Interface edits in a nanobody designed against a bacterial universal stress protein

The target was a bacterial universal stress protein, possibly a single domain of it. The site comprised one face of a helix, an adjoining strand and nearby loops, one of them rich in acidic and hydrophobic residues.

Target sequence: MFKPKKILVPTDFSDHADRALEKAIDIAKEEGSEIILFHVIHEDFQTCVVDYCFTADEIDAFKKRVFQAASENMQKQLDKFPSSKEVKVSIEARNGIPYEEIIKLQEEKGADLIVISPHGRSAIKAFFMGNVASRVLKHAKGEVLLVK

Starting nanobody (VHH) sequence: EVQLQASGGGFVQPGGSLRLSCAASGYTLSDYNVGWFRQAPGKEREFVSAIYRLYEGVTYYADSVKGRFTISRDNSKNTVYLQMNSLRAEDTATYYCAPQRPGGLGTRPEAYAYWGQGTQVTVSS

Co-folded model of the target and the binder:
Amino acid sequence: MFKPKKILVPTDFSDHADRALEKAIDIAKEEGSEIILFHVIHEDFQTCVVDYCFTADEIDAFKKRVFQAASENMQKQLDKFPSSKEVKVSIEARNGIPYEEIIKLQEEKGADLIVISPHGRSAIKAFFMGNVASRVLKHAKGEVLLVK
Amino acid sequence: EVQLQASGGGFVQPGGSLRLSCAASGYTLSDYNVGWFRQAPGKEREFVSAIYRLYEGVTYYADSVKGRFTISRDNSKNTVYLQMNSLRAEDTATYYCAPQRPGGLGTRPEAYAYWGQGTQVTVSS
Repeated sequence: MFKPKKILVPTDFSDHADRALEKAIDIAKEEGSEIILFHVIHEDFQTCVVDYCFTADEIDAFKKRVFQAASENMQKQLDKFPSSKEVKVSIEARNGIPYEEIIKLQEEKGADLIVISPHGRSAIKAFFMGNVASRVLKHAKGEVLLVK
Repeated sequence: EVQLQASGGGFVQPGGSLRLSCAASGYTLSDYNVGWFRQAPGKEREFVSAIYRLYEGVTYYADSVKGRFTISRDNSKNTVYLQMNSLRAEDTATYYCAPQRPGGLGTRPEAYAYWGQGTQVTVSS
């Protein structure tokens, strides 16, 4: 019988991601699992744009603001679900390519279940599996649960 | 590239409010940082506010407008707004919005390109 100990929940803060998180919380409550709520910041922090070049200090301060905003958004997402307070939840953000960072974190943390939505933020693509979800399915080495 | 159009300017009394809109046509505005700038006759274009393409709350404001102006984004309408409250005579200017390619969030005109037409804001008693 599959009893996940550590559930990785990638999020893009969409309504689709909300449903995935809610499901993961339900599983974690029943099975005693811990949750890692995870967001990948898909950003190229360029030093120069147009005719202006940022100093290293400006880039570092901006990165810190971006990571703080990501963490705040994840906490805000968790606050939508009072039952999340009944399970152990950690929040993590990384900068990079979404599916790559998800797979890396799964391996690093030993997550035995990934719970994701097949769709991302684009409502127009609701009938197609998103690029992140399909690549996670292809490359993940553990169990993956897709939540519609 | 991205074409942005500023609108919503007008004539207002001191202490009044206006909301400016910056709308993109043919492009997804959520892919770009957006900055608001203003220019009074005979003066250089000055920074007002900017908003990062991701996450709400990653914003910059000029000191002269902090606490009075609020920049926001509505991706469902493909629009960025500048809510201007407690307007003063010195806020009188032509207001411009412009996109910035992904990267840091610039506060200088040199970080922005593809300036469109502005919208006039006149604050007078």

All structures were modelled, and every statement about binding is a prediction drawn from them rather than a measurement. Residues are numbered sequentially along each chain, not by an antibody scheme. At the start, the binder's CDR2 lay against the helix, the strand and target E43, while CDR3 reached target loop residues V49 to Y52. Each trial edited the incumbent, the best binder so far, and was compared with it.

Trial 1 combined S30N, Q100M and A111G, and underperformed the starting design in silico by a wide margin. Binder Q100 had rested on target V49 and A111 on target Y52, whereas S30 had no stable partner. The variant could not be placed reliably on the target, leaving the cause unresolved.

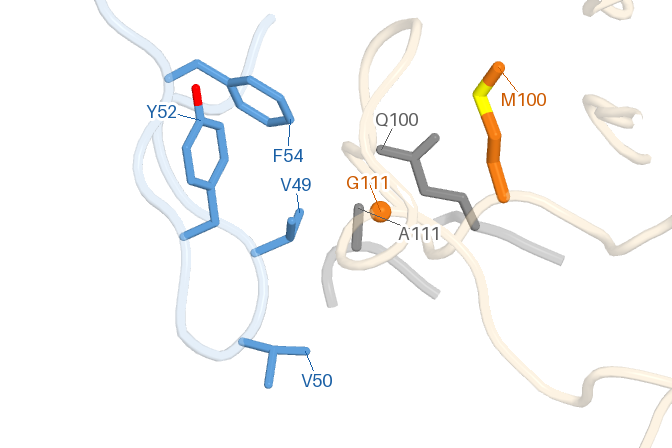
A111G and Q100M near target V49, V50, Y52 and F54, with old side chains in gray, new ones in orange and target residues in blue. Each close-up shows one of several predicted models, with close polar atoms joined by dashes; the description keeps to bonds found in a majority of the models.

In trial 2, Q100F and P102F sharply decreased predicted affinity. The ring at 102 packed against target V49 and F54, but position 100 lost its hold on V49. The binder shifted, and its Y52 separated from target E43 and V66, suggesting that the two rings could not be accommodated together without disturbing CDR2.

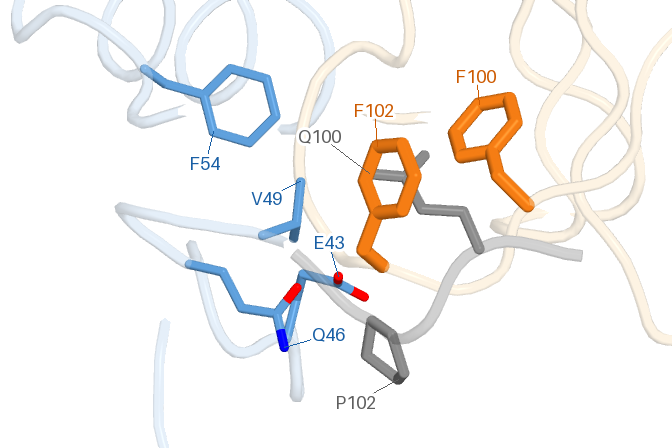
P102F and Q100F with target E43, Q46, V49 and F54.

Trial 3 introduced Y52F, A111S and Y112L, and outperformed the incumbent in silico. Without its hydroxyl, binder F52 lost contact with target E43 but stayed on F62 and V66, hydrophobic partners suited to phenylalanine. Position 111 left target Y52, and 112 still only grazed V50. The pose moved, bringing framework F37 onto target V49 and Y52 and letting binder N33 hydrogen-bond to E43. These gains may have outweighed the losses, which included the salt bridge from binder E56 to target K76. All three edits were kept.

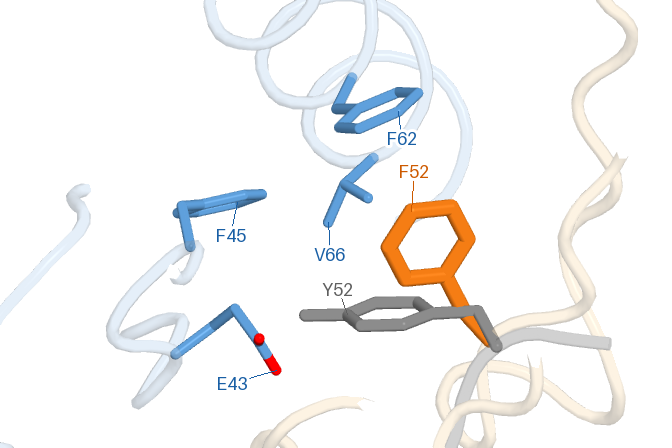
Y52F with target E43, F45, F62 and V66.

With Y55I, Q100T and R101H in trial 4, predicted affinity decreased. Isoleucine remained against target F13, A69 and A70 but could not reproduce the tyrosine's hydrogen bond to H39. That loss plausibly cost more than was gained by T100 reaching target F54 and H101 reaching target F45.

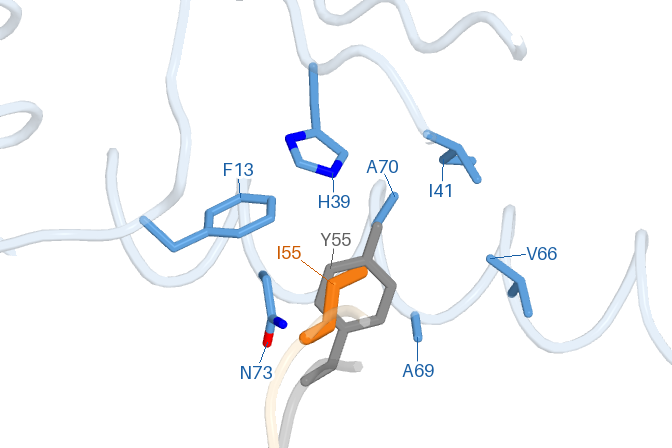
Y55I with target F13, H39, A69, A70 and N73.

Trial 5 paired G103R with S111R, and predicted affinity increased. Binder G103 had only brushed target H42 and E43, whereas R103 made a backbone hydrogen bond to D44, and neighbouring binder P102 settled against E43. Position 111 still lacked a steady partner. Added positive charge may suit this acidic loop, although neither arginine formed a salt bridge. Both edits were carried forward.

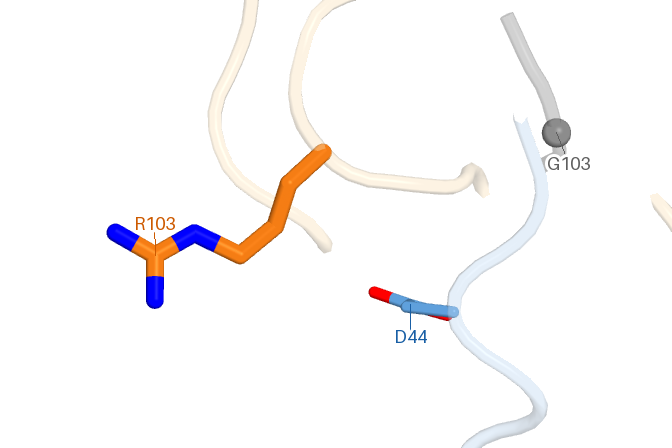
G103R beside target D44, with the old binder superimposed on the new pose.

T59E and P102F, in trial 6, outperformed that design in silico. Where proline had met only target E43, phenylalanine spanned H42, E43 and D44, and binder L105 gained packing on target D44, G96 and I97. Position 59 kept its backbone hydrogen bond to target R65. Broader loop coverage probably offset losses that included the R103 hydrogen bond and a salt bridge from binder R45 to target D51. Both edits entered the incumbent, though neither was tested alone.

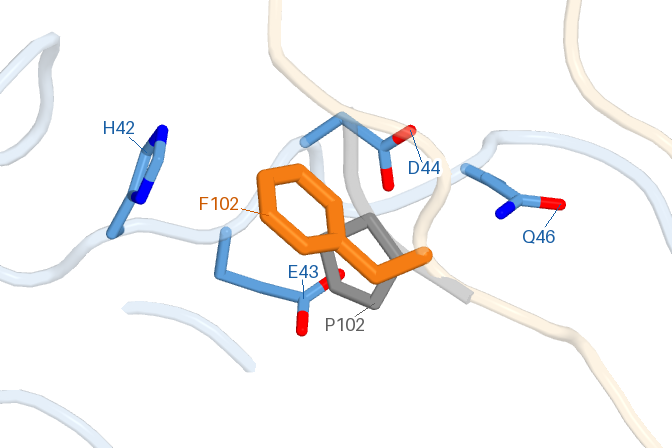
P102F with target H42, E43, D44 and Q46.

Trial 7 tested L54I and Y55L, which underperformed in silico. Position 54 moved from target E43 to V66. Leucine at 55 preserved contact with target F13, A69 and A70 but not H39, again suggesting that an aliphatic side chain did only part of the tyrosine's job.

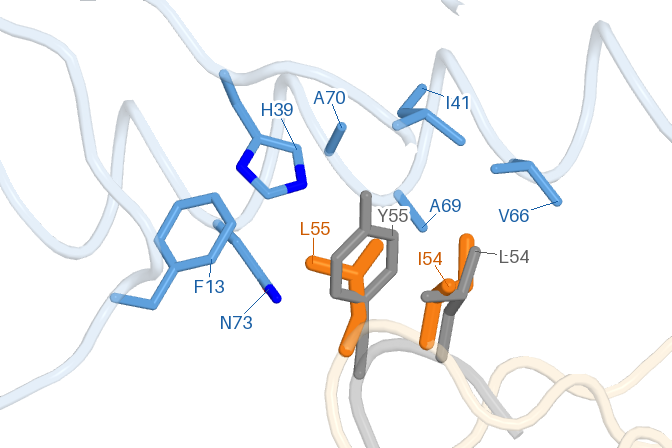
Y55L and L54I with target F13, H39, V66, A69 and A70.

In trial 8, V58F, F102H and L105Y produced a large decrease in predicted affinity. F58 added target V66 to its helix contacts, but H102 only skimmed the loop that phenylalanine had covered. Y105 kept target I97 while losing H42, D44 and G96. The weakened CDR3 packing was the likeliest explanation.

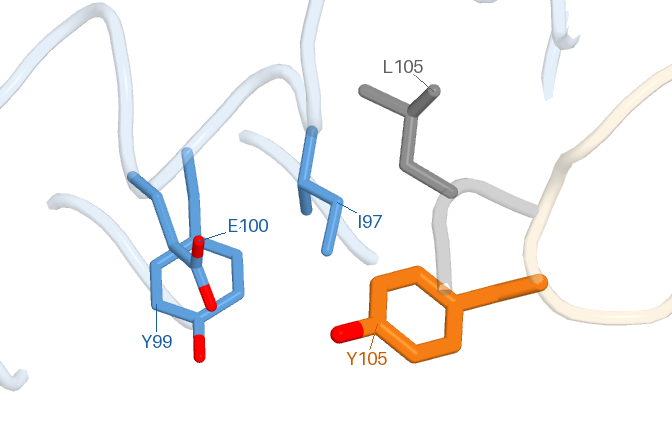
L105Y with target I97, Y99 and E100, the old binder overlaid on the new pose.

Trial 9, N33Y with Q100N, underperformed markedly in silico. The shorter amide at 100 hydrogen-bonded to target Q46 in place of the C48 backbone, and position 33 remained marginal to the interface. Binder R53 and R101 lost hydrogen bonds to target H42 and Q46, respectively, so the pair appeared to disrupt a polar network along the loop.

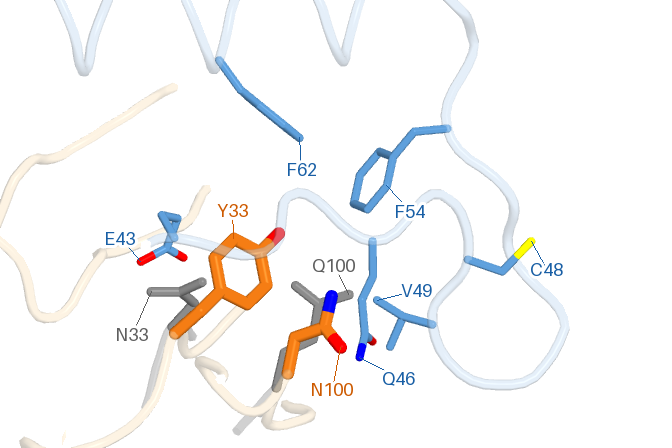
Q100N and N33Y with target E43, Q46, C48, V49, F54 and F62.

After L54M and Y55Q in trial 10, predicted affinity decreased steeply. Methionine extended from target E43 to I41 and V66, but glutamine held only F13 and A70, giving up H39 and A69. Binder Q100 and F102 also lost loop contacts. A flexible polar side chain seemed a poor substitute for the phenol ring.

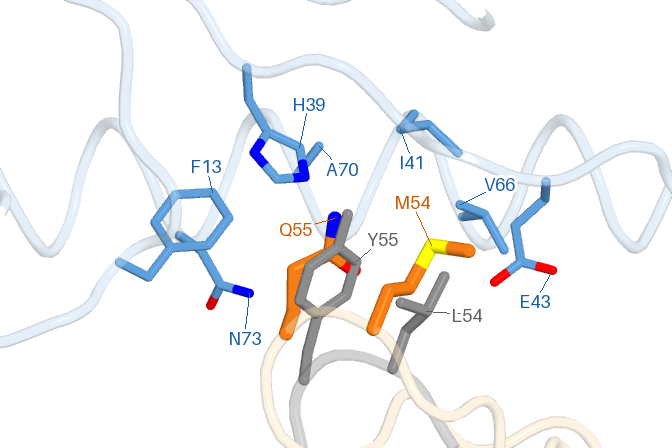
Y55Q and L54M with target F13, H39, I41, E43, V66 and A70.

Trial 11 made the edits L54R, R101P and R111F, and greatly underperformed in silico. Arginine at 54 left target E43 and lay against target R121, where like charges would be expected to repel. Proline, which restricts the backbone and lacks an amide hydrogen, lost the backbone bond from 101 to target Q46. F111 scarcely reached target C48, against which the incumbent's R111 now packed. Any of these changes could have contributed.

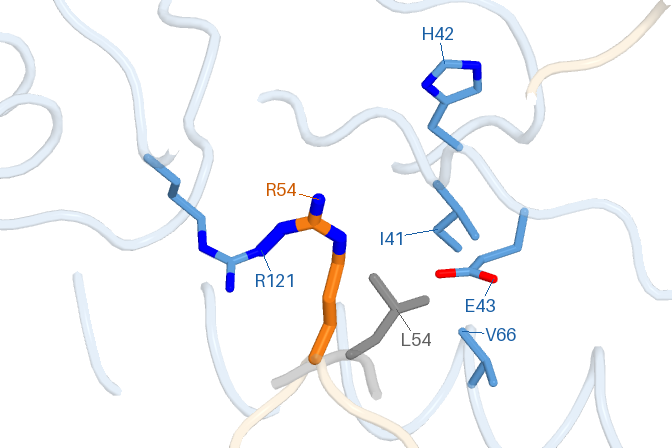
L54R with target I41, H42, E43, V66 and R121.

N33Y, V58W and R111Y followed in trial 12, and predicted affinity decreased substantially. Tryptophan added target F62 and V66 to its contacts, but binder F52 lost F62, as though the larger ring had crowded it out. Y33 made little contact, and neither Y111 nor binder Q100 retained its link to target C48.

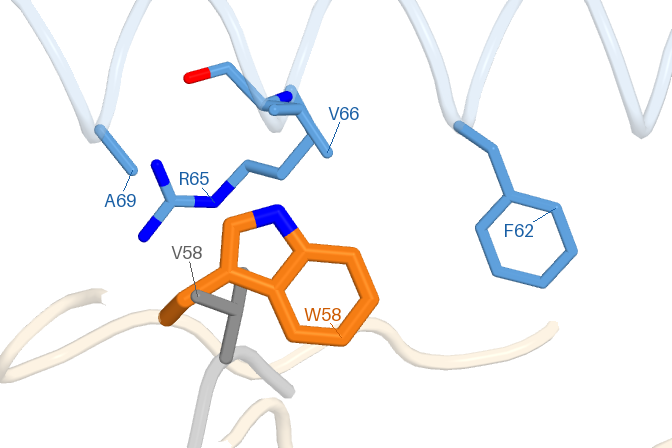
V58W with target F62, R65, V66 and A69.

Trial 13 combined Y55N, E59T and L105I, and underperformed heavily in silico. I105 kept the leucine's partners, adding target E43 and a backbone hydrogen bond to H42, while T59 still bonded to target R65. The evident loss was at 55, where the small asparagine gave up both the packing and the bond to target H39, making it the most probable cause.

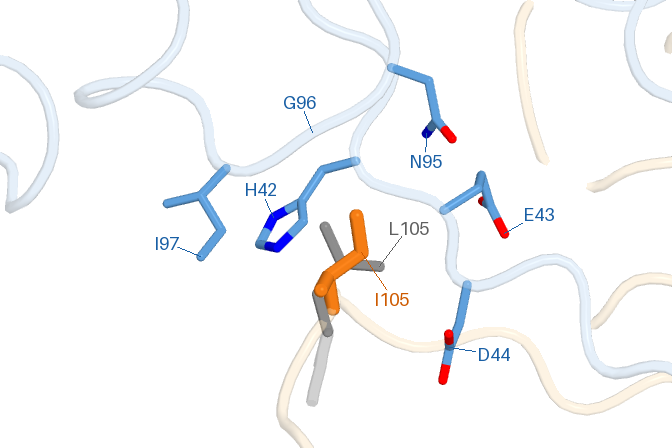
L105I with target H42, E43, D44, G96 and I97.

In trial 14, L54M, Y55R and A98E greatly decreased predicted affinity. No dependable binding pose emerged, so the new contacts could not be assessed. Arginine may have been ill suited to the largely nonpolar patch that Y55 had occupied, and glutamate put a charge where alanine had lain near hydrophobic target V49.

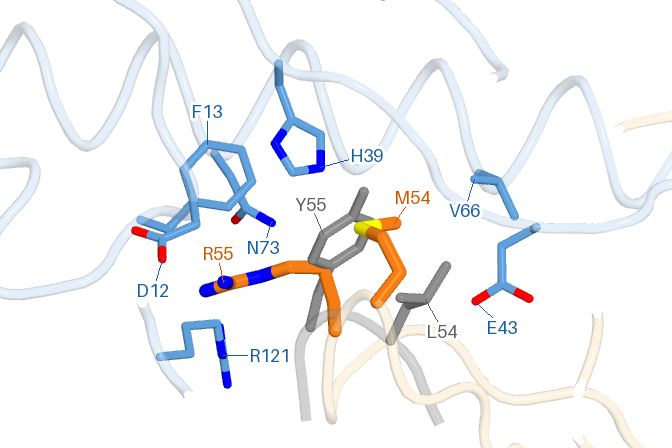
Y55R and L54M with target D12, F13, H39, E43, V66 and R121.

Trial 15 introduced F102Y, R111Q and Y114I, and underperformed the incumbent in silico. Although only a hydroxyl larger, Y102 lost the packing across target H42 to D44, perhaps because the ring no longer fitted in the same orientation. Q111 left target C48, and position 114 remained at the fringe of V50.

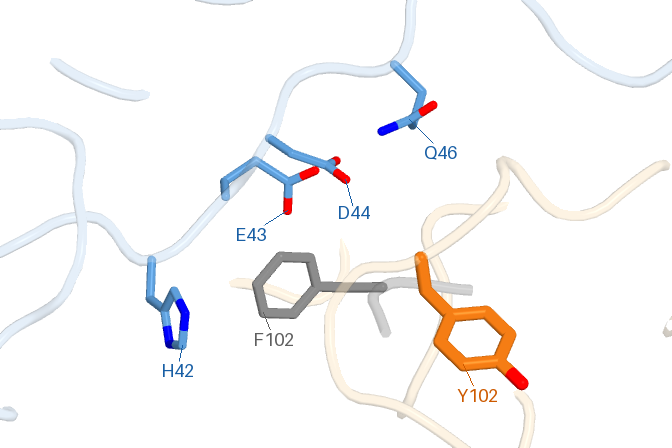
F102Y with target H42, E43, D44 and Q46.

With V58Y and E59Q in trial 16, predicted affinity decreased. The backbone bond from 59 to target R65 survived, though the negative charge near that arginine was gone. Y58 gained target V66 as binder F52 lost it, hinting that a large residue at 58 competed for helix surface already in use.

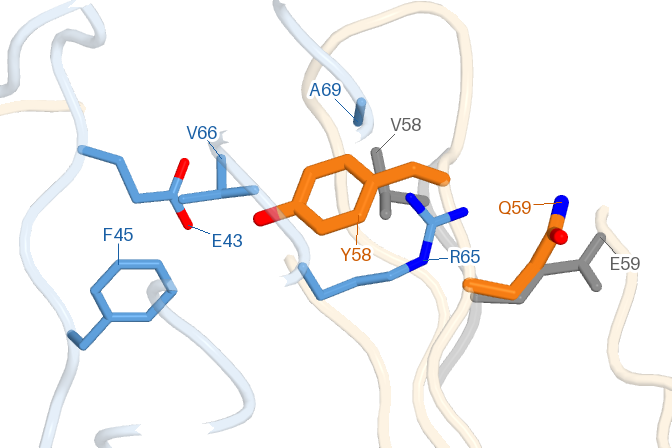
V58Y and E59Q with target R65, V66 and A69.

Trial 17 tested R53V, F102Y and P109R, which underperformed in silico. None of the new side chains held a steady contact. Valine could replace neither the R53 salt bridge to target E43 nor its hydrogen bond to the H42 backbone. The packing of binder F102 on the loop and of P109 on target Q46 also disappeared, so the cost may have been shared.

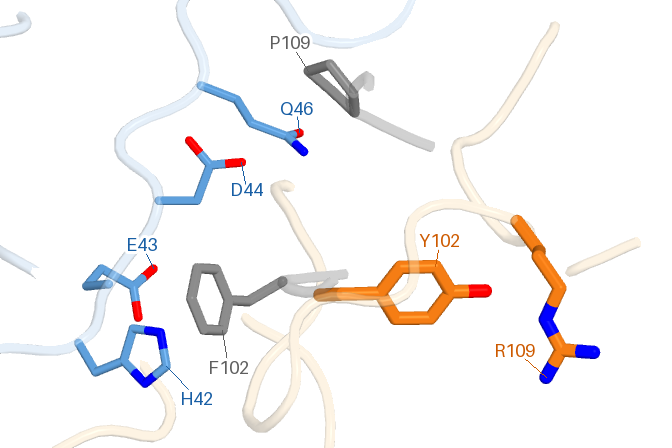
F102Y and P109R with target H42, E43, D44 and Q46.

In trial 18, Y55I and E110M led to a large decrease in predicted affinity. Isoleucine touched target F13 and N73 but lost H39, A69 and A70, and binder Q100 and F102 shed loop contacts. E110 had only grazed target Q46 and methionine found no partner, which pointed toward position 55 without excluding an effect of 110 on the shape of CDR3.

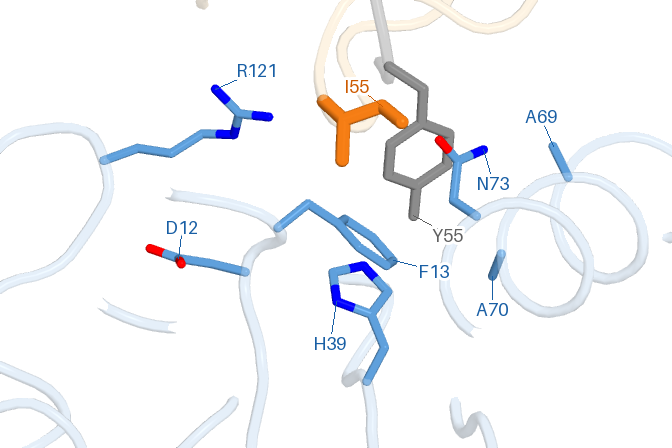
Y55I with target F13, H39, A69, A70 and N73.

The best design overall came from trial 6. It carried Y52F, T59E, P102F, G103R, A111R (by way of serine) and Y112L, and far outperformed the starting nanobody in silico, with a confidently modelled interface.

Final sequence: EVQLQASGGGFVQPGGSLRLSCAASGYTLSDYNVGWFRQAPGKEREFVSAIFRLYEGVEYYADSVKGRFTISRDNSKNTVYLQMNSLRAEDTATYYCAPQRFRGLGTRPERLAYWGQGTQVTVSS

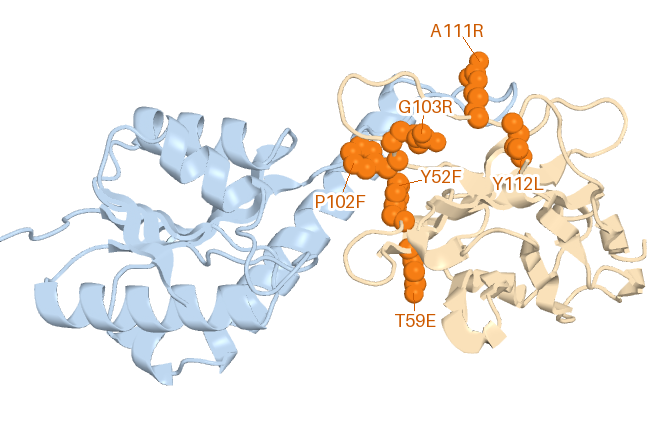
The whole final complex, with the target in pale blue, the binder in pale orange and side chains that differ from the start as orange spheres.

Taken together, the predictions favored a binder that covered both the target's helix and its long loop, although grouped edits make each positional preference an inference. On the helix side, they favored tyrosine at binder position 55, packing on target F13, A69 and A70 while hydrogen-bonding to H39. Binder F52 covered target F62 and V66, beside a compact V58 and a backbone hydrogen bond from 59 to target R65. Framework aromatics F37, F47, Y60 and W115 extended the interface over target V49, V50, Y52, F54 and F62.

Along the loop, the models favored arginine at binder position 53 to pair with target E43, glutamine at 100 to reach the C48 backbone, and phenylalanine at 102 with an aliphatic residue at 105 to cover H42 to D44, G96 and I97. Binder R101, P109 and R111 supported these at target Q46 and C48. The predictions argued against replacing Y55 with aliphatic, amide or basic residues, placing aromatics at 33 or 58, using a more polar ring at 102, or putting a positive charge at 54 near target R121.